The starting design was an antibody Fv directed at an ASCH domain-containing protein from Actinomycetes.

Target: MSVAFTEAAVLNRSKTVTRRKGWWEDRRGRRILTRGTRLTLCRKVMGRKPGEPLVRLCDVEVISVRREPLAAVMGPYTITPAGKVIWTELVAEGFPDLEPMEFMRRYFIDPQGIELADDVTRIEWRYLEEARR

Starting design: VH: DVQLQESGPSLVKPSQTLSLTCSVTGDSITNSGWSWIRKFPGNRLEYMGYVRYKGFTSYNPSLKSRISITRDTSKNQYYLDLNSVTTEDTATYYCANLFKDYWGQGTLVTVSA VL: DIVLTQSPATLSVTPGNSVSLSCRASQSVLNFLHWYQQKSHESPRLLIKYAMFRTSGIPSRFSGSGSGTDFTLSINSVETEDFGMYFCQQLFSGNHTFGGGTKLEIK

Predicted starting complex, target first:
Amino acid sequence: MSVAFTEAAVLNRSKTVTRRKGWWEDRRGRRILTRGTRLTLCRKVMGRKPGEPLVRLCDVEVISVRREPLAAVMGPYTITPAGKVIWTELVAEGFPDLEPMEFMRRYFIDPQGIELADDVTRIEWRYLEEARR
Amino acid sequence: DVQLQESGPSLVKPSQTLSLTCSVTGDSITNSGWSWIRKFPGNRLEYMGYVRYKGFTSYNPSLKSRISITRDTSKNQYYLDLNSVTTEDTATYYCANLFKDYWGQGTLVTVSA
Amino acid sequence: DIVLTQSPATLSVTPGNSVSLSCRASQSVLNFLHWYQQKSHESPRLLIKYAMFRTSGIPSRFSGSGSGTDFTLSINSVETEDFGMYFCQQLFSGNHTFGGGTKLEIK
């Protein structure tokens, strides 16, 4: 799975959620991801130049997968002692400093034509220990 | 300490193009959305449009035939061009980032013969 | 496109009393509605994000509620610095329209 926009958040393990237009079911209606599925997170899967290697960052295990409206990114929040609103879903996506509307427009609405009411696949994972060697 | 500053003419003749510049200091304009808003006499606010990531634009449909919002990331500036102005375009013009709550001081533009 | 109707247009209040300002959308904007205050000769100031979240530094006497089409800004115990214009704005569509405003004035 490609994480080109959030590599730093993957490397520091703060990214635990991604939302994708697909990844729900295959052409036969079977689920692509379920709890326990193992994924390798990569810098770049598609569009590599000839001879460019696949860069593997880490392995994760899927802990939940669901369909939800894109607007659900505005889920739970916390407030810092200084009064700053921290959007928990944006932190988990690896974009702690974006406003929710900026995140949704930049990565979903503008490039993909996904509207706020349209369903996306929310995928949550935990990080697996790196192999020692 | 982000600052937005509008600049341009305070007087424009009918049928001309109103051109304004917003200069942004303290933050880069590259990765956010940047808006123009105007306040008419009588205290009505109107959203005019914005330019955002990769130069995508979105405009108020009532203005779409006359408006252009552009940016120059190397100068950290973005621009408003409003064509074919009339006296009804007399307003205080604000540049703003509505996502981060940054506003300029506003500049009054009068359209008069 | 999405029209926001604010009512009342003018609200006269004695300091210390509480008020509610209404904003109604012509179609659902979910919770993508902001509230602004604008005093004479100042730029607009964001009070409430996403229907209910006070911006940093906004007094707790301001609160927002509602979702969908009907939204309310409440000011508990109005203070003299609260007089001015109040606007709602929706961010659901790409045309981030403002409401017509409510003028809060001293009675």

Numbering is sequential along each chain. Antibody residues are marked heavy or light, and all others are the target's. Every structure and binding outcome here was computed, not measured.

The light chain laid Phe32, Tyr50 and Phe53 across a hydrophobic surface that included the target's Met74, Trp87 and Met101. The heavy chain's CDR-H2 faced charged Arg105, Arg106 and Asp110.

## Candidate 1

Heavy phenylalanine 99 went to glycine, and light tyrosine 50 to glutamine. Both rings had touched Met101, and the tyrosine also covered Met74, Trp87 and Pro100. This variant was predicted to bind more weakly than the incumbent. No reliable pose emerged, perhaps because too much hydrophobic surface was removed.

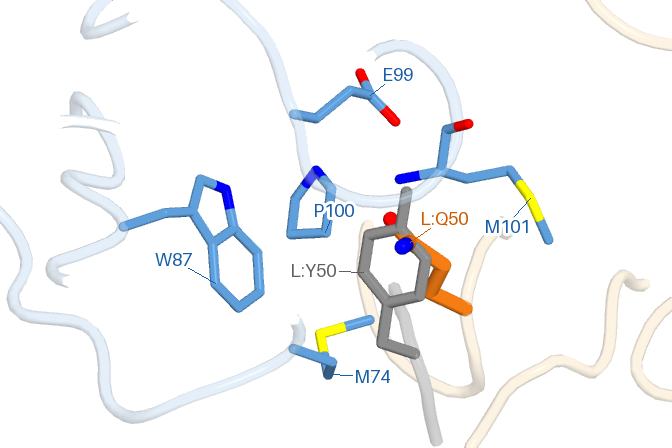
Light tyrosine 50 to glutamine near Met74, Trp87 and Met101, with old side chain gray, new orange and target residues blue. Each close-up shows one of several predicted models, with close polar atoms joined by dashes; the text follows the consensus of the predictions, so the two can differ.

## Candidate 2

Light phenylalanines 32 and 53 both became tyrosine. The first had nestled among Ala71, Met74, Met101, Met104 and Leu116, the second against Tyr77, Val85 and Trp87. The pair made for a worse predicted binder. Its placement was uncertain, and either hydroxyl may have been costly to bury.

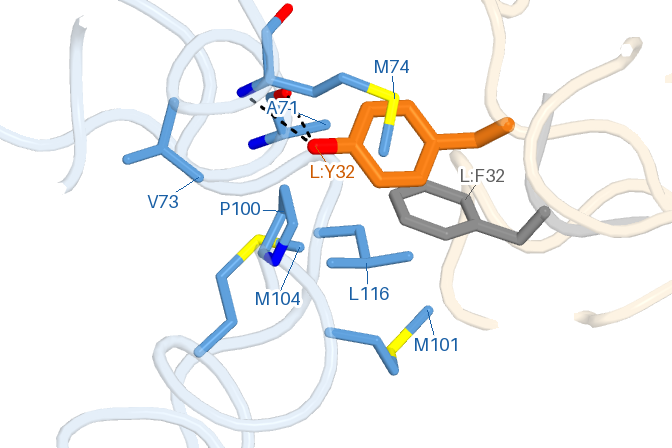
Light phenylalanine 32 to tyrosine near Met74, Met101 and Leu116.

## Candidate 3

Heavy phenylalanine 99, resting on Met101 from CDR-H3, became leucine. Benchmarked against the incumbent, it ranked far higher for predicted binding and took over. Leucine kept Met101 and also touched Glu102, so a smaller, branched hydrophobe probably fitted better.

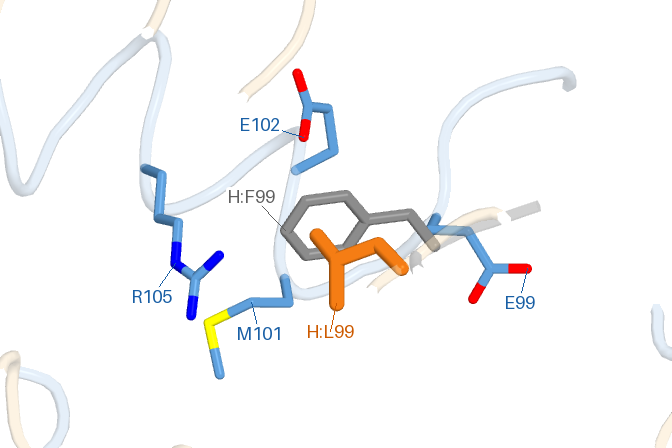
Heavy phenylalanine 99 to leucine near Met101 and Glu102.

## Candidate 4

The light chain took phenylalanine 32 to leucine, tyrosine 50 and phenylalanine 53 to isoleucine, and histidine 96 to asparagine. The first three had covered the hydrophobic surface, while the histidine hydrogen-bonded to Arg105. The effect on predicted binding was a large reduction. No dependable pose remained, suggesting that hydrophobicity without the rings' shape was insufficient, though the histidine may also have mattered.

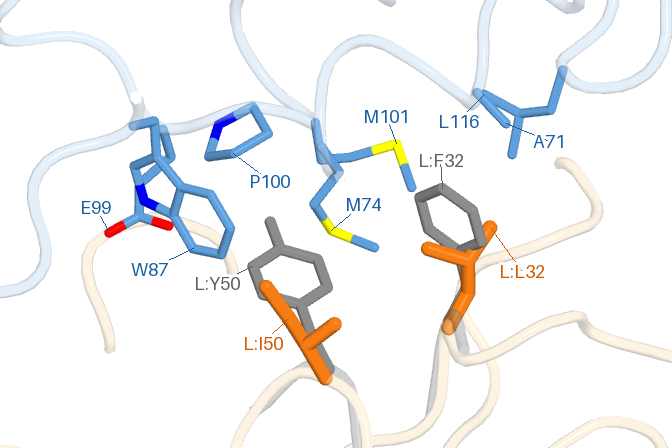
Light phenylalanine 32 to leucine and tyrosine 50 to isoleucine near Met74 and Met101, laid onto the earlier pose.

## Candidate 5

Heavy asparagine 31 became glutamine, and light tyrosine 50 became phenylalanine. They had made backbone hydrogen bonds with Arg106 and Met101, respectively. Predicted affinity fell. The glutamine only grazed Asp110, the phenylalanine lost Trp87 and the Met101 hydrogen bond, and the pose shifted. The missing hydroxyl is a plausible cause, but was not tested alone.

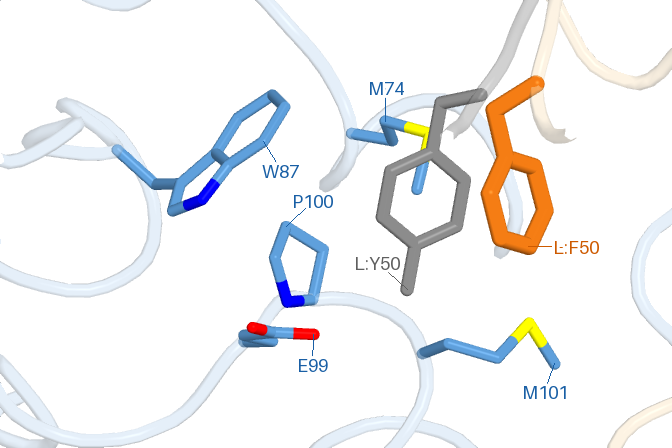
Light tyrosine 50 to phenylalanine near Met74, Trp87 and Met101.

## Candidate 6

Light leucine 91, which brushed Met101, Arg105 and Leu116, became asparagine. Modelled engagement was reduced relative to the incumbent. Asparagine only skimmed Leu116, and the Fv moved, breaking heavy Arg52's salt bridge to Asp110 and forming one to Glu115. The leucine may have helped seat the binder despite its faint contacts.

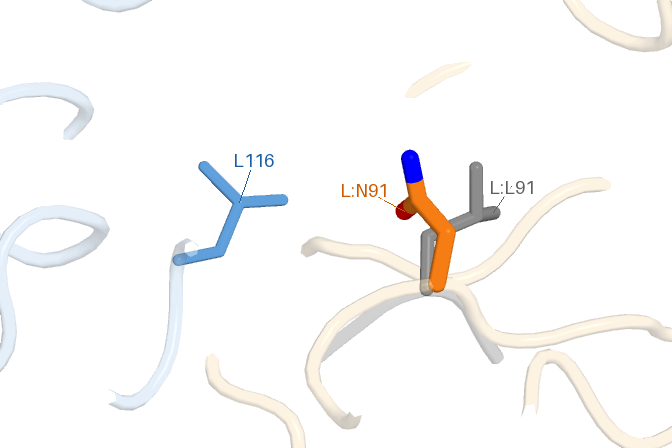
Light leucine 91 to asparagine near Leu116, with the old binder laid onto the new pose.

## Candidate 7

Light phenylalanine 32, in its pocket between Ala71, Leu116 and the methionines, became glutamate. This variant was a far weaker predicted binder. Only Met74 and Met101 stayed in contact. Glutamate probably both underfilled the pocket and put a charge in oily surroundings.

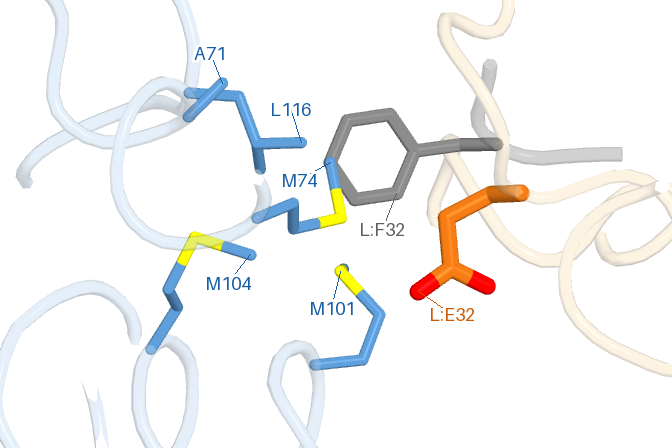
Light phenylalanine 32 to glutamate near Ala71, Met74, Met101 and Leu116.

## Candidate 8

Light phenylalanine 32 to glutamate returned alongside light tyrosine 50 to tryptophan, replacing both rings that touched Met74 and Met101. This made for a much worse predicted binder. Unlike glutamate alone, the pair gave no trustworthy pose, so the larger ring offered no apparent rescue.

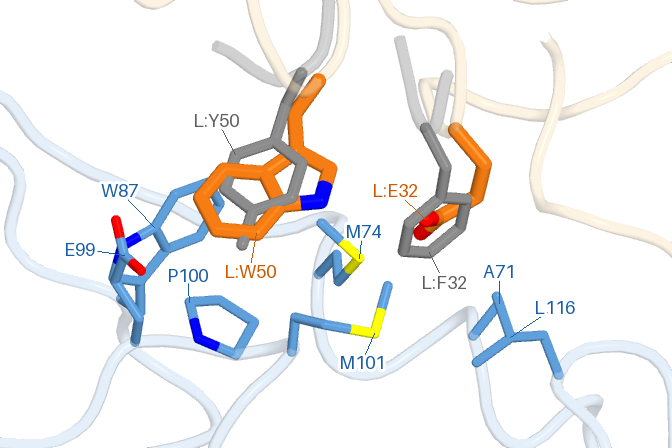
Light tyrosine 50 to tryptophan and phenylalanine 32 to glutamate near Met74, Trp87 and Met101.

## Candidate 9

Heavy leucine 99 went to valine, with light phenylalanine 32 to isoleucine, tyrosine 50 to glycine and histidine 96 to aspartate. The first three had surrounded Met101, and the histidine had held Arg105. The candidate ranked far below the incumbent for predicted binding. It could not be placed reliably, plausibly because three packing residues shrank together.

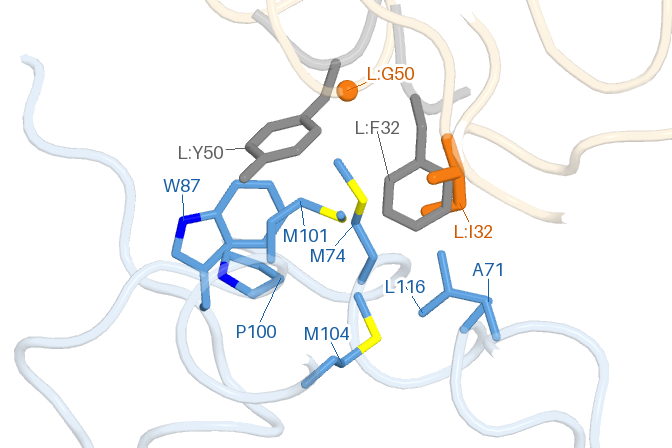
Light phenylalanine 32 to isoleucine and tyrosine 50 to glycine near Met74 and Met101.

## Candidate 10

Light asparagine 31 and glycine 94 both became arginine. The asparagine had just reached Met74, and the glycine had no lasting contact. The predicted effect was an improvement, and both were carried forward. Light Arg31 hydrogen-bonded to the backbone of Met74 and Gly75, while light Arg94 lay against Ile109. Long side chains apparently reached unused surface at the rim, though their separate contributions are unknown.

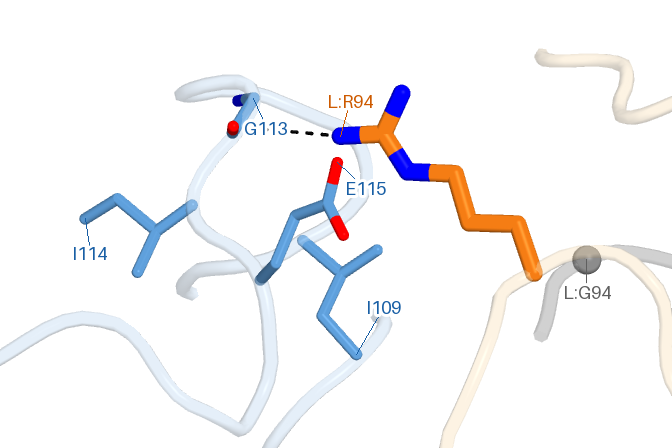
Light glycine 94 to arginine near Ile109 and Glu115.

## Candidate 11

Heavy arginine 52 became glutamate, and light tyrosine 50 became isoleucine. The arginine had formed salt bridges with Glu102 and Asp110, while the tyrosine hydrogen-bonded to Glu99 and the Met101 backbone. Predicted affinity dropped sharply. The glutamate sat beside like-charged Asp110, and the isoleucine kept only Met74 and Trp87. Repulsion and lost hydrogen bonds could both have contributed.

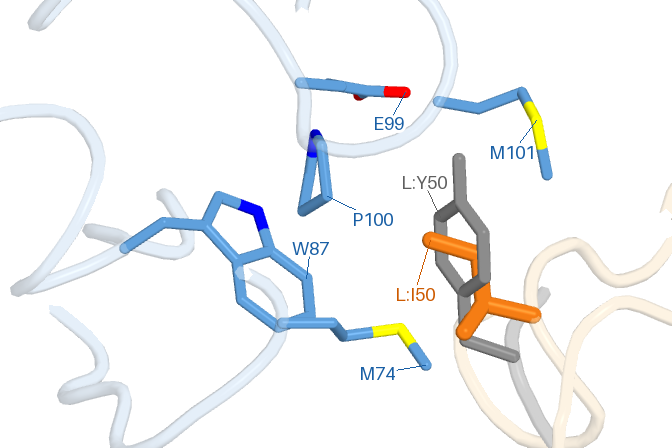
Light tyrosine 50 to isoleucine near Met74, Trp87, Glu99 and Met101.

## Candidate 12

Heavy tyrosine 50 became glutamate, and heavy phenylalanine 56 became histidine. The tyrosine had leaned on Arg105 and hydrogen-bonded to Asp110, and the phenylalanine had touched Asp110 and Pro111. Modelled engagement was comparable to that of the incumbent, which stayed. The glutamate formed a salt bridge with Arg105, while the histidine kept only Asp110. Gains and losses may have cancelled.

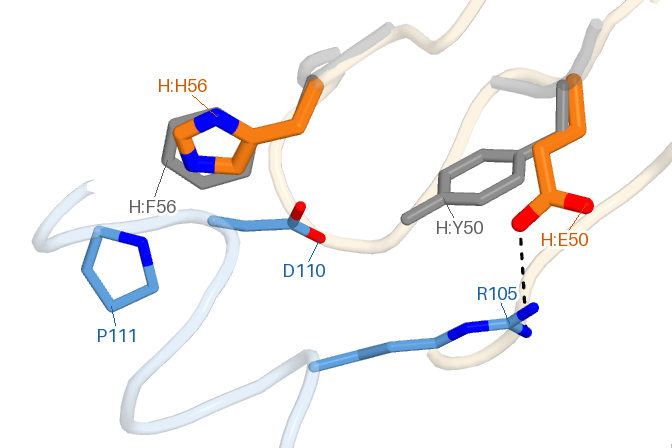
Heavy phenylalanine 56 to histidine and tyrosine 50 to glutamate near Arg105, Asp110 and Pro111.

## Candidate 13

Heavy tyrosine 53, now without steady contact, became asparagine, and light phenylalanine 92, on Leu116 and Ala117, became methionine. The variant was a roughly equivalent predicted binder and was not kept. The asparagine made no steady contact either, and methionine preserved both of its predecessor's, suggesting that this spot needed no ring.

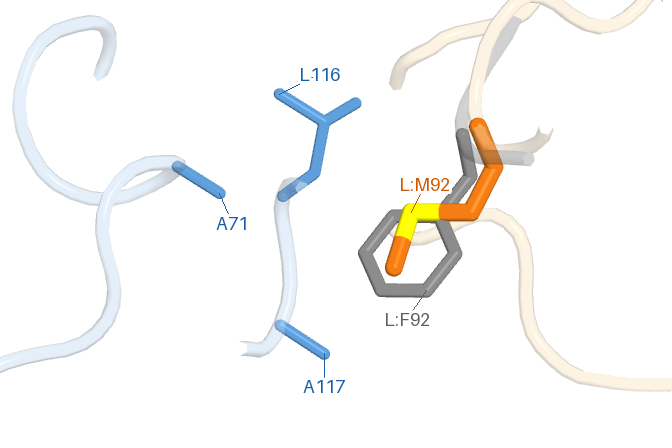
Light phenylalanine 92 to methionine near Leu116 and Ala117.

## Candidate 14

Heavy arginine 52 went to asparagine, lysine 54 to phenylalanine and threonine 57 to serine, with light methionine 52 to leucine. The arginine had paired with Glu102 and Asp110 but sat near like-charged Arg106. Of the others, only the methionine touched the target, faintly, at Tyr77. The set made for a better predicted binder and became the incumbent.

Heavy Asn52 rested on Asp110, heavy Phe54 took over Pro111 from heavy Phe56, and heavy Lys100 formed a salt bridge with Glu102. The serine and leucine changed little. A neutral residue may suit this patch of mixed charge, but no mutation was isolated.

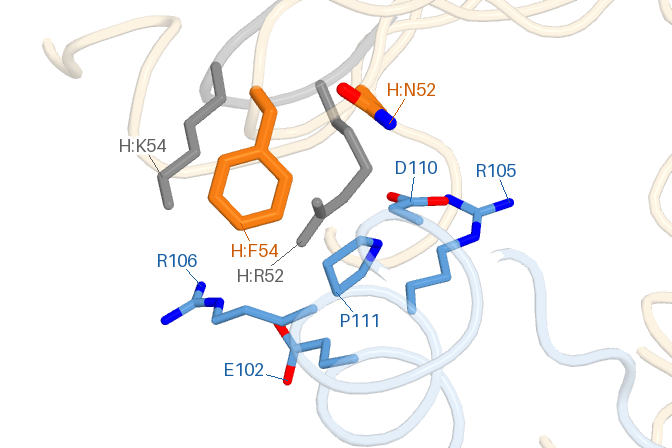
Heavy arginine 52 to asparagine and lysine 54 to phenylalanine near Arg106, Asp110 and Pro111.

## Candidate 15

Light phenylalanine 32, still in its pocket, and light leucine 91, on Met101, both became isoleucine. The pair ranked below the incumbent for predicted binding. Light Ile91 kept Met101 and added a backbone hydrogen bond to Arg105, but light Ile32 lost Ala71, Met104 and Leu116. An underfilled pocket was the likelier cause.

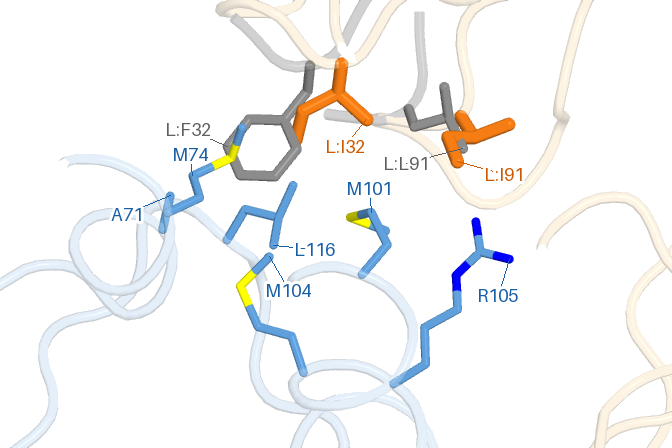
Light phenylalanine 32 and leucine 91 to isoleucine near Met74, Met101 and Arg105.

## What the predictions favored

The best design was candidate 14, which also carried the mutations of candidates 3 and 10. It had a confidently modelled interface and was predicted to bind far better than the start.

Final design: VH: DVQLQESGPSLVKPSQTLSLTCSVTGDSITNSGWSWIRKFPGNRLEYMGYVNYFGFSSYNPSLKSRISITRDTSKNQYYLDLNSVTTEDTATYYCANLLKDYWGQGTLVTVSA VL: DIVLTQSPATLSVTPGNSVSLSCRASQSVLRFLHWYQQKSHESPRLLIKYALFRTSGIPSRFSGSGSGTDFTLSINSVETEDFGMYFCQQLFSRNHTFGGGTKLEIK

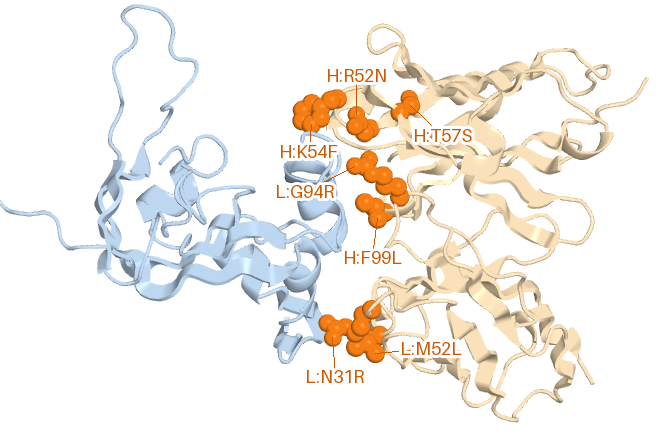
The final complex, with target pale blue, binder pale orange and side chains differing from the start as orange spheres.

The predictions favored an aromatic core in the light chain: Phe32 filling the methionine-rich pocket, Tyr50 covering Trp87 and hydrogen-bonding to the Met101 backbone, and Phe53 against Tyr77. Every candidate that altered these did worse, though only position 32 was changed alone. Near Met101, leucine beat phenylalanine at heavy 99 and asparagine at light 91.

The rim offered more freedom. The predictions favored arginines at light 31 and 94 as a pair, the latter ultimately forming a salt bridge with Glu115, and a set including neutral heavy Asn52 by Asp110 and hydrophobic heavy Phe54 on Pro111. They argued against smaller or more polar residues in the aromatic core, especially a charge at light 32, and, less certainly, against an acid at heavy 52 facing Asp110.